The target is a glutaredoxin family protein from Pallidibacillus, possibly a single domain of it.

Target sequence: MVELILYAREGCHLCEEAELQLKVLQTSFPFNVKQIDIETDDQLNLKYGLSIPVIEYKGQVIQEGKIDTGKLILILQKIMEDNGCTI

Starting design, a 94-residue minibinder: QKVNKGWSYEPLVRSKRPIKVTVLEIEVEKLSDTTAKVTVELTLSSDSAEETKTVTEEGYFANPNTVFVFIEDLELEDKNGPDEVTVAMALKRQ

Co-folded model of the target and the binder:
Amino acid sequence: MVELILYAREGCHLCEEAELQLKVLQTSFPFNVKQIDIETDDQLNLKYGLSIPVIEYKGQVIQEGKIDTGKLILILQKIMEDNGCTI
Amino acid sequence: QKVNKGWSYEPLVRSKRPIKVTVLEIEVEKLSDTTAKVTVELTLSSDSAEETKTVTEEGYFANPNTVFVFIEDLELEDKNGPDEVTVAMALKRQ
Repeated sequence: MVELILYAREGCHLCEEAELQLKVLQTSFPFNVKQIDIETDDQLNLKYGLSIPVIEYKGQVIQEGKIDTGKLILILQKIMEDNGCTI
Repeated sequence: QKVNKGWSYEPLVRSKRPIKVTVLEIEVEKLSDTTAKVTVELTLSSDSAEETKTVTEEGYFANPNTVFVFIEDLELEDKNGPDEVTVAMALKRQ
């Protein structure tokens, strides 16, 4: 199963938008989301604190900040194709 | 499953207080192979207030029969002040 990692924190409006975007996209794309609160780790906060929300796939940042839904869909289509998933 | 003008939908709603979203009308106008102009008439309801609004947003095709739309900057004014509402939908052609 494809897994995306969402780096976020509480009180982040853009993070809440990303969460909702990922939830609605899951109705069409078979992926799981692991959400990580960067406030629980000083190194994550230093790394991503000015970039959240950050969406990672297999260790690579695929989007950050204000999520571009159109681009995210194109990336997800490629990920699904690479994993032999039919959409 | 709810359907309007041949589009099935299930609204996903984010708000700090419980707000029910009822979709009254959906119009989808294709702009390109990947984008659409989506017009939605919807009613926002809480335990103390109700408003009907029409909004137009850019939608994004996953395929010719599926359009994602995200509606931001909605507010429902009630006795406790404005409640911000975000609505997301996958519109699927029947």

The target's site is mostly helical. Its nonpolar Leu20, Val24, Leu25, Phe29 and Ile73 lie among polar and charged residues, including Glu16, Glu17, Ser28, Lys66 and Gln77.

All structures and binding effects here are computed predictions, not experimental measurements. Each step is compared with the parent, the best design so far, and its replacements carry forward only if it improves on that parent.

## Step 1: strands 4 and 5

Binder Phe68 contacts target Val24, Leu25, Ser28, Phe29 and Ile73, while binder Ala62 touches target Phe29. What does A62G/F68M do?

Prediction: The modelled interaction gets much weaker. Gly62 keeps a backbone hydrogen bond to target Gln77 but loses Phe29, and Met68 loses target Ser28. Poorer packing or a more flexible backbone may be responsible.

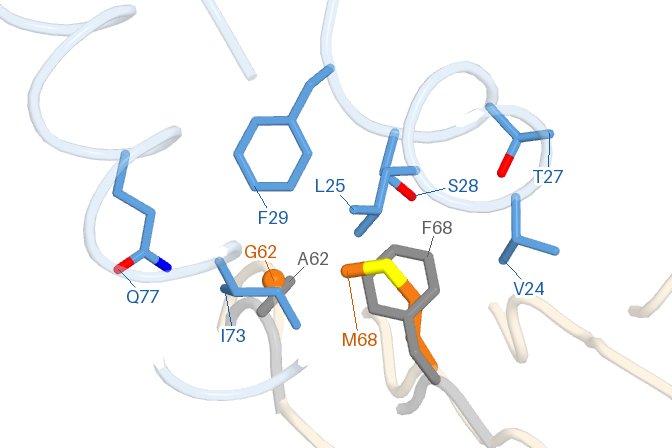
A62G/F68M near target Val24, Ser28, Phe29 and Gln77, with old side chains gray, new ones orange and target residues blue. Only one of the repeated predictions is pictured each time, with dashes for its possible hydrogen bonds; only those that persist from model to model count as bonds in the text.

## Step 2: two glutamates

Binder Glu72, in a loop, forms a salt bridge with target Lys66 near the like-charged Glu17. Binder Glu84, on strand 7, grazes target His13. How does E72V/E84Q fare?

Prediction: Expected binding hardly changes. Val72 only brushes target Glu17, and Gln84 has no lasting contact. Losing attraction and repulsion together may cancel out.

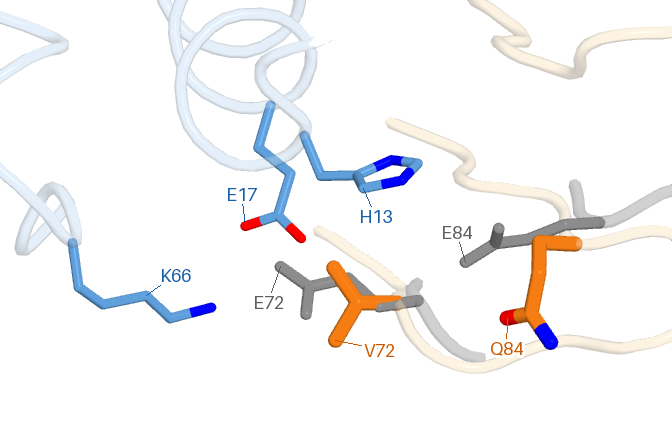
E72V/E84Q with target His13, Glu17 and Lys66.

## Step 3: strand 1

Binder Leu12 rests against target Lys23 and Val24, and binder Arg14 forms a salt bridge with target Glu16. What follows from L12V/R14K?

Prediction: The pair is predicted to weaken binding. Val12 keeps those contacts and adds target Leu20, while Lys14 keeps the bridge, so the contacts do not explain the loss.

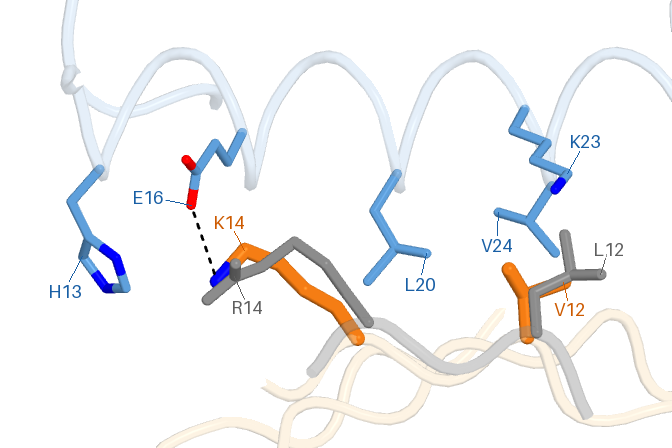
L12V/R14K with target Glu16, Leu20, Lys23 and Val24.

## Step 4: a shorter acid

Binder Glu72 lies near target Lys66 and Glu17. Does shortening it with E72D matter?

Prediction: Modelled binding stays about level. Asp72 keeps both the salt bridge and the nearby like charge, suggesting that either length fits.

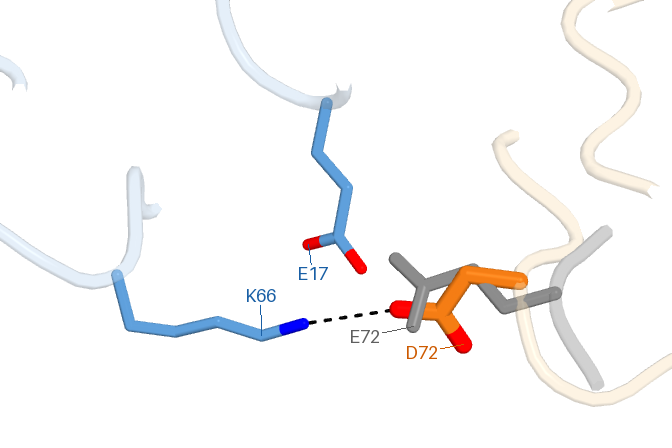
E72D with target Glu17 and Lys66.

## Step 5: aspartate and proline

E72D/E84P shortens the binder's acid beside target Lys66 and removes the one skimming target His13. What happens?

Prediction: The pair is expected to neither help nor hurt. Asp72 retains its bridge, and Pro84 makes no stable contact. The faint touch on His13 probably contributes little.

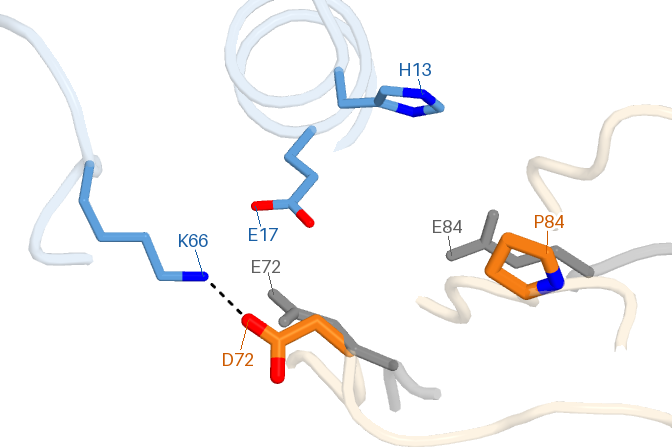
E72D/E84P with target His13, Glu17 and Lys66.

## Step 6: strand 5 and the loop

Binder Phe70 contacts target Gln21, Val24 and Thr69, and binder Glu72 pairs with target Lys66. How does F70W/E72Q compare?

Prediction: The modelled interaction gets weaker. Trp70 gains a hydrogen bond to target Thr69, Gln72 gains one to target Glu17, and binder Arg14 adds a salt bridge to target Glu19. The Lys66 bridge disappears, but step 2 tolerates that, so tryptophan's bulk is a possible cause.

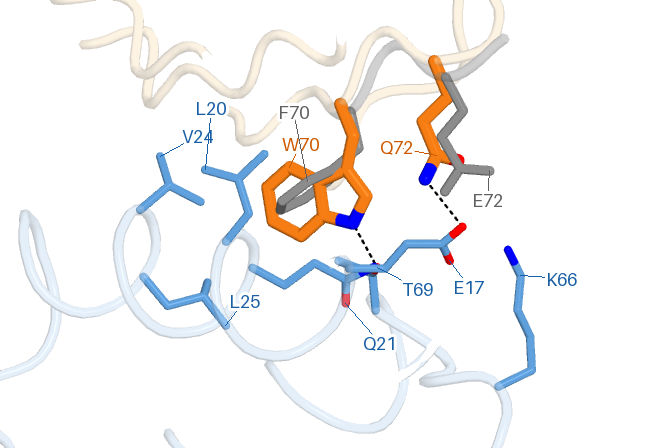
F70W/E72Q with target Glu17, Gln21, Val24, Lys66 and Thr69.

## Step 7: another loop

Binder Thr34 has no persistent contact with the target. What does T34K do?

Prediction: Expected binding is essentially unchanged. Lys34 reaches target Leu74, but this peripheral contact apparently adds little.

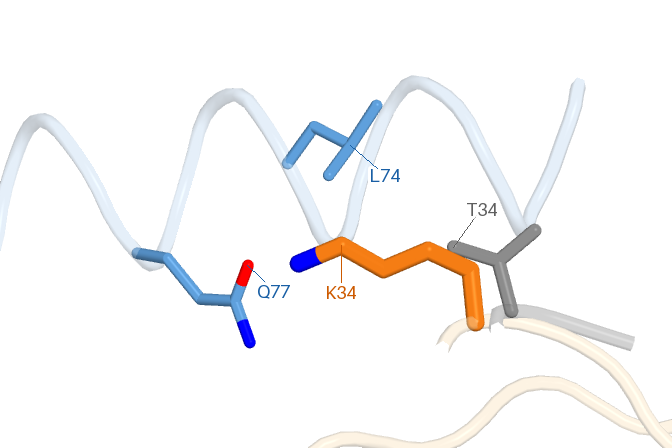
T34K with target Leu74 and Gln77.

## Step 8: strands 5 and 7

Binder Phe68 covers the target's patch around Val24 and Ile73, while binder Ala90 grazes target Val24 and Thr27. What comes of F68L/A90F?

Prediction: The pair is expected to hurt greatly. The binder cannot be placed reliably, so new contacts are unknown. Losing the ring at 68 or crowding at 90 could each spoil the fit.

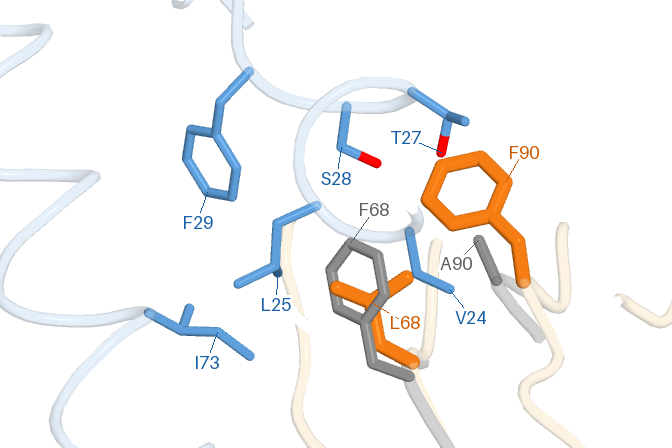
F68L/A90F with target Val24, Thr27, Phe29 and Ile73.

## Step 9: strands 1 and 7

Binder Arg14 pairs with target Glu16, whereas binder Val87 has no regular target partner. How does R14N/V87Y fare?

Prediction: These replacements are predicted to weaken binding. Asn14 only skims target Glu16 and Leu20, and Tyr87 brushes that same leucine. The lost salt bridge may matter in this parent, but neither replacement is tested alone.

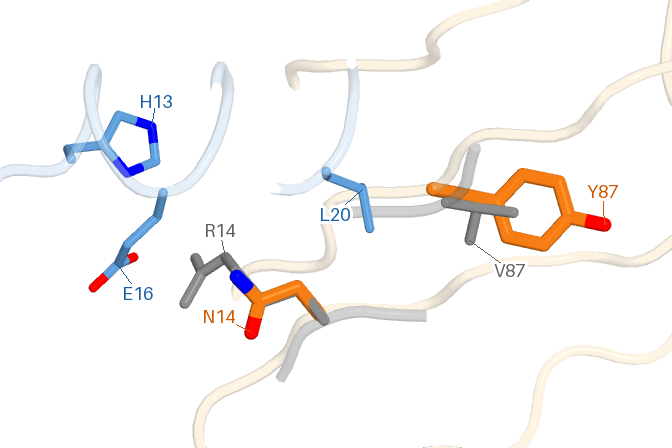
R14N/V87Y with target His13, Glu16 and Leu20.

## Step 10: a strand proline

Binder Pro11, on strand 1, makes no sustained target contact. Does P11V matter?

Prediction: It is predicted to strengthen binding and joins the parent. Val11 has no sustained contact either, so contacts offer no explanation. Valine favors strands and restores the backbone NH that proline lacks, which may steady the binder.

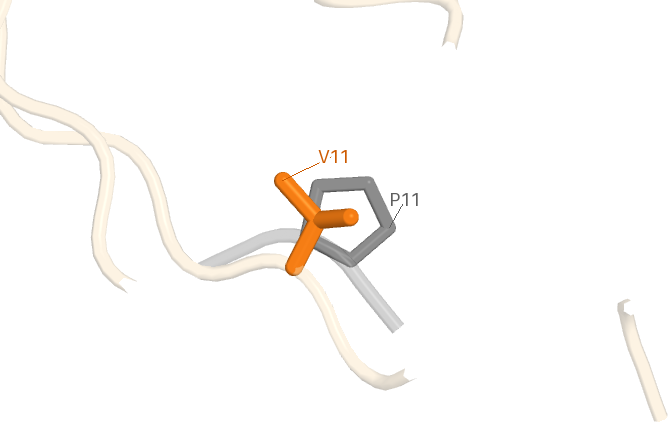
P11V, with no target residue close enough to draw.

## Step 11: strands 4 and 7

Binder Tyr60 lies against target Thr69, Gly70 and Ile73, and binder Ala88 against target Leu20 and Val24. What does Y60Q/A88L do?

Prediction: The modelled interaction gets far weaker, and no dependable bound arrangement emerges. Glutamine may cover the surface less well than a ring, or leucine may overfill alanine's space.

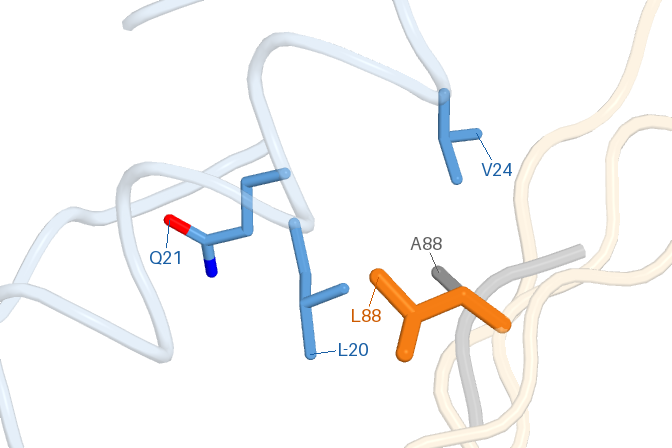
A88L with target Leu20, Gln21 and Val24.

## Step 12: two aromatic residues

Binder Tyr60 and Phe68 both touch target Ile73, the former also covering target Gly70 and the latter target Val24. What follows from Y60M/F68W?

Prediction: The pair is predicted to weaken binding sharply, and the binder's placement becomes uncertain. Losing tyrosine's flat ring or adding tryptophan's bulk could be responsible.

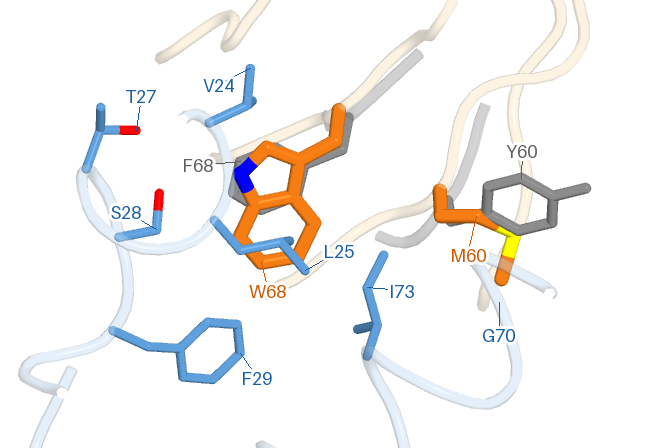
Y60M/F68W with target Val24, Phe29, Gly70 and Ile73.

## Step 13: two polar residues

Binder Glu10, on strand 1, grazes target Thr27, and binder Thr86, on strand 7, contacts target Leu20. How does E10I/T86L fare?

Prediction: The pair is expected to help, and both replacements carry forward. Ile10 settles against target Thr27, and Leu86 against target His13, Glu16 and Glu17. Binder Glu84 gains a hydrogen bond to target His13. The added packing plausibly outweighs the loss of binder Tyr60's contact with target Ile73 and binder Lys92's hydrogen bond to the target's Thr27 backbone.

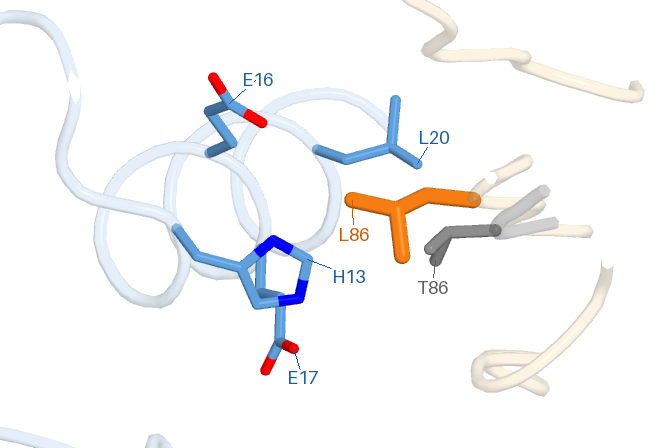
T86L with target His13, Glu16, Glu17 and Leu20.

## Step 14: strand 1 neighbors

Binder Val13 brushes target Leu20. Binder Arg14 now contacts that leucine and forms salt bridges with target Glu16 and Glu19. What does V13M/R14S do?

Prediction: Modelled binding holds roughly steady. Met13 and Ser14 only graze target Leu20, and the bridges vanish. This parent may depend less on Arg14 than the starting design does.

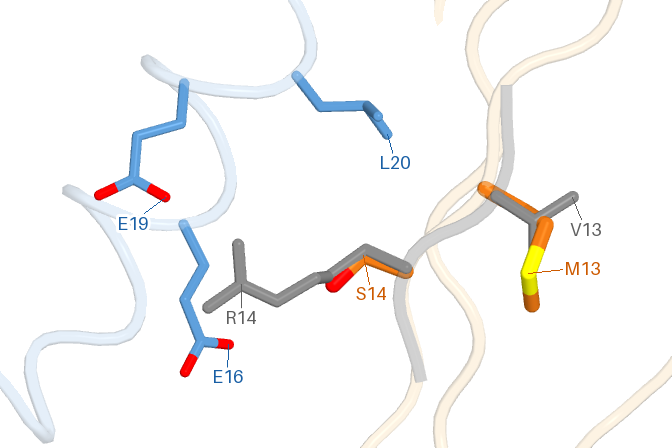
V13M/R14S with target Glu16, Glu19 and Leu20.

## Step 15: moving a ring

Binder Phe70 now contacts target Glu17, Leu20 and Gln21, while binder Leu86 meets target His13, Glu16 and Glu17. What comes of F70E/L86F?

Prediction: Little change in binding is expected. Glu70 touches target Gln21 and hydrogen-bonds to Thr69, while Phe86 takes over the old ring's partners, possibly compensating. Binder Lys92 regains its hydrogen bond, but binder Arg14, Phe68 and Glu84 lose their links to target Glu19, Phe29 and His13, respectively.

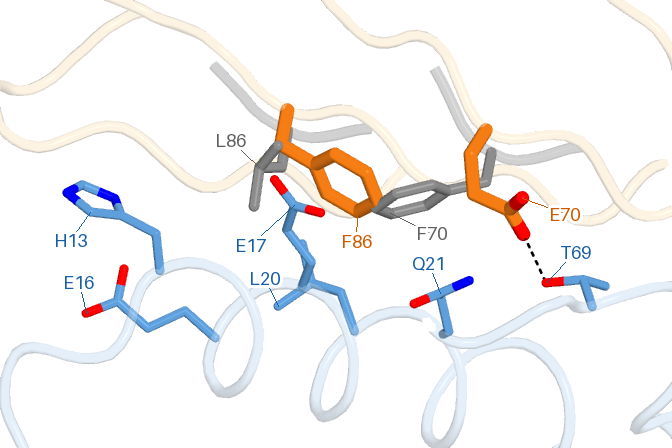
F70E/L86F with target Glu17, Leu20, Gln21 and Thr69.

## Step 16: a strand 7 valine

Binder Val87 now lightly touches target Leu20. What does V87F change?

Prediction: The modelled interaction is about as strong as before. Phe87 still only skims that leucine, suggesting that its bulk lies largely outside the interface. Binder Arg14 loses target Leu20, and binder Leu86 loses target His13.

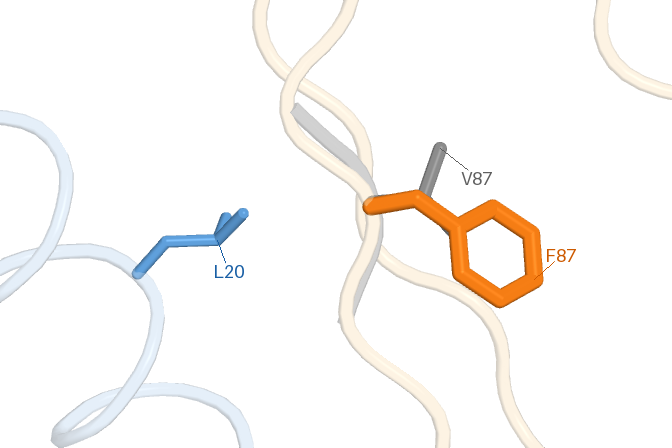
V87F with target Leu20.

## Step 17: a strand 7 acid

Binder Glu84 hydrogen-bonds to target His13. How does E84D fare?

Prediction: Expected binding stays much the same. The shorter Asp84 has no lasting target contact, so that hydrogen bond seems dispensable.

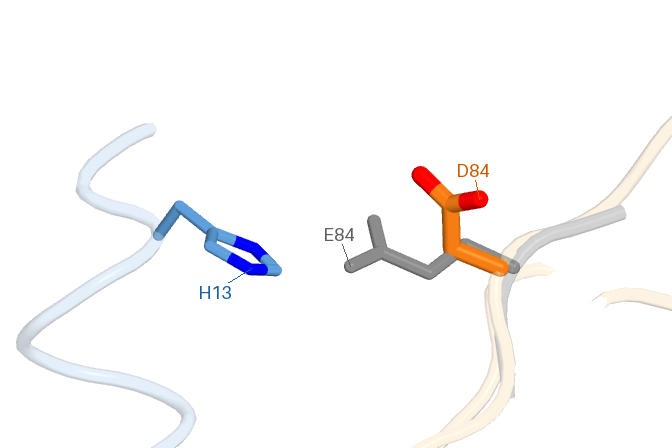
E84D with target His13.

## Step 18: a ring and an acid

Binder Phe68 contacts target Val24, Leu25, Ser28, Phe29 and Ile73, and binder Glu72 pairs with target Lys66. What does F68H/E72D do?

Prediction: The modelled interaction gets stronger, and both replacements are kept. His68 loses target Phe29 but retains the other contacts and hydrogen-bonds to Ser28, while Asp72 keeps the salt bridge. Binder Phe61 gains a backbone hydrogen bond to target Gln77, though binder Glu84 nears the like-charged target Glu17. Since E72D alone is neutral in an earlier parent, histidine's compact polar ring is the likelier contributor, but it is not tested alone.

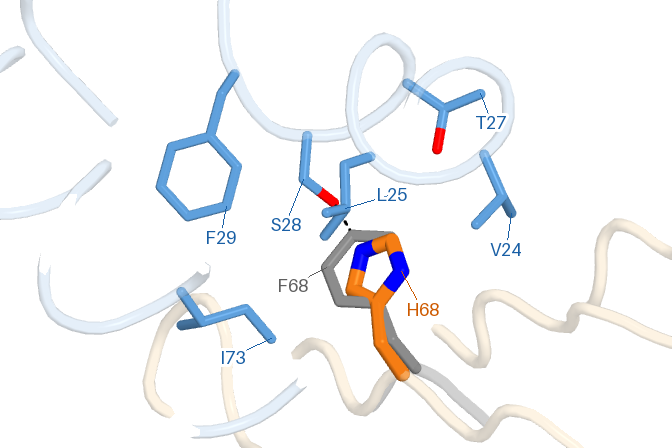
F68H with target Val24, Leu25, Ser28, Phe29 and Ile73.

## The design and its target

The best design overall carries E10I/P11V/F68H/E72D/T86L and is predicted to bind far more strongly than the start.

Final sequence: QKVNKGWSYIVLVRSKRPIKVTVLEIEVEKLSDTTAKVTVELTLSSDSAEETKTVTEEGYFANPNTVHVFIDDLELEDKNGPDEVLVAMALKRQ

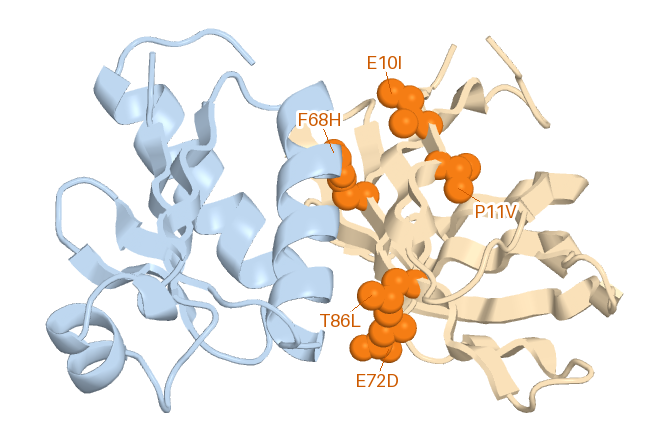
The final complex, with the target pale blue, the binder pale orange and side chains that differ from the start as orange spheres.

The predictions favor a binder whose strands cover target Leu20, Val24 and their neighbors closely. On the binder, that means a compact ring at 68, with histidine able to bond to target Ser28, supported by aromatic Tyr60, nonpolar Leu12 and small Ala62 and Ala88. They also favor strand-forming valine at 11 and the nonpolar pair Ile10 and Leu86.

Binder positions 34, 72 and 84 appear tolerant, while the value of Arg14 and Phe70 seems to depend on the surrounding design. Extra hydrogen bonds alone do not ensure a predicted gain. Although the evidence comes from paired replacements, the predictions argue most strongly against methionine, leucine or tryptophan at 68, losing the ring at 60, glycine at 62, and bulky side chains at 88 or 90.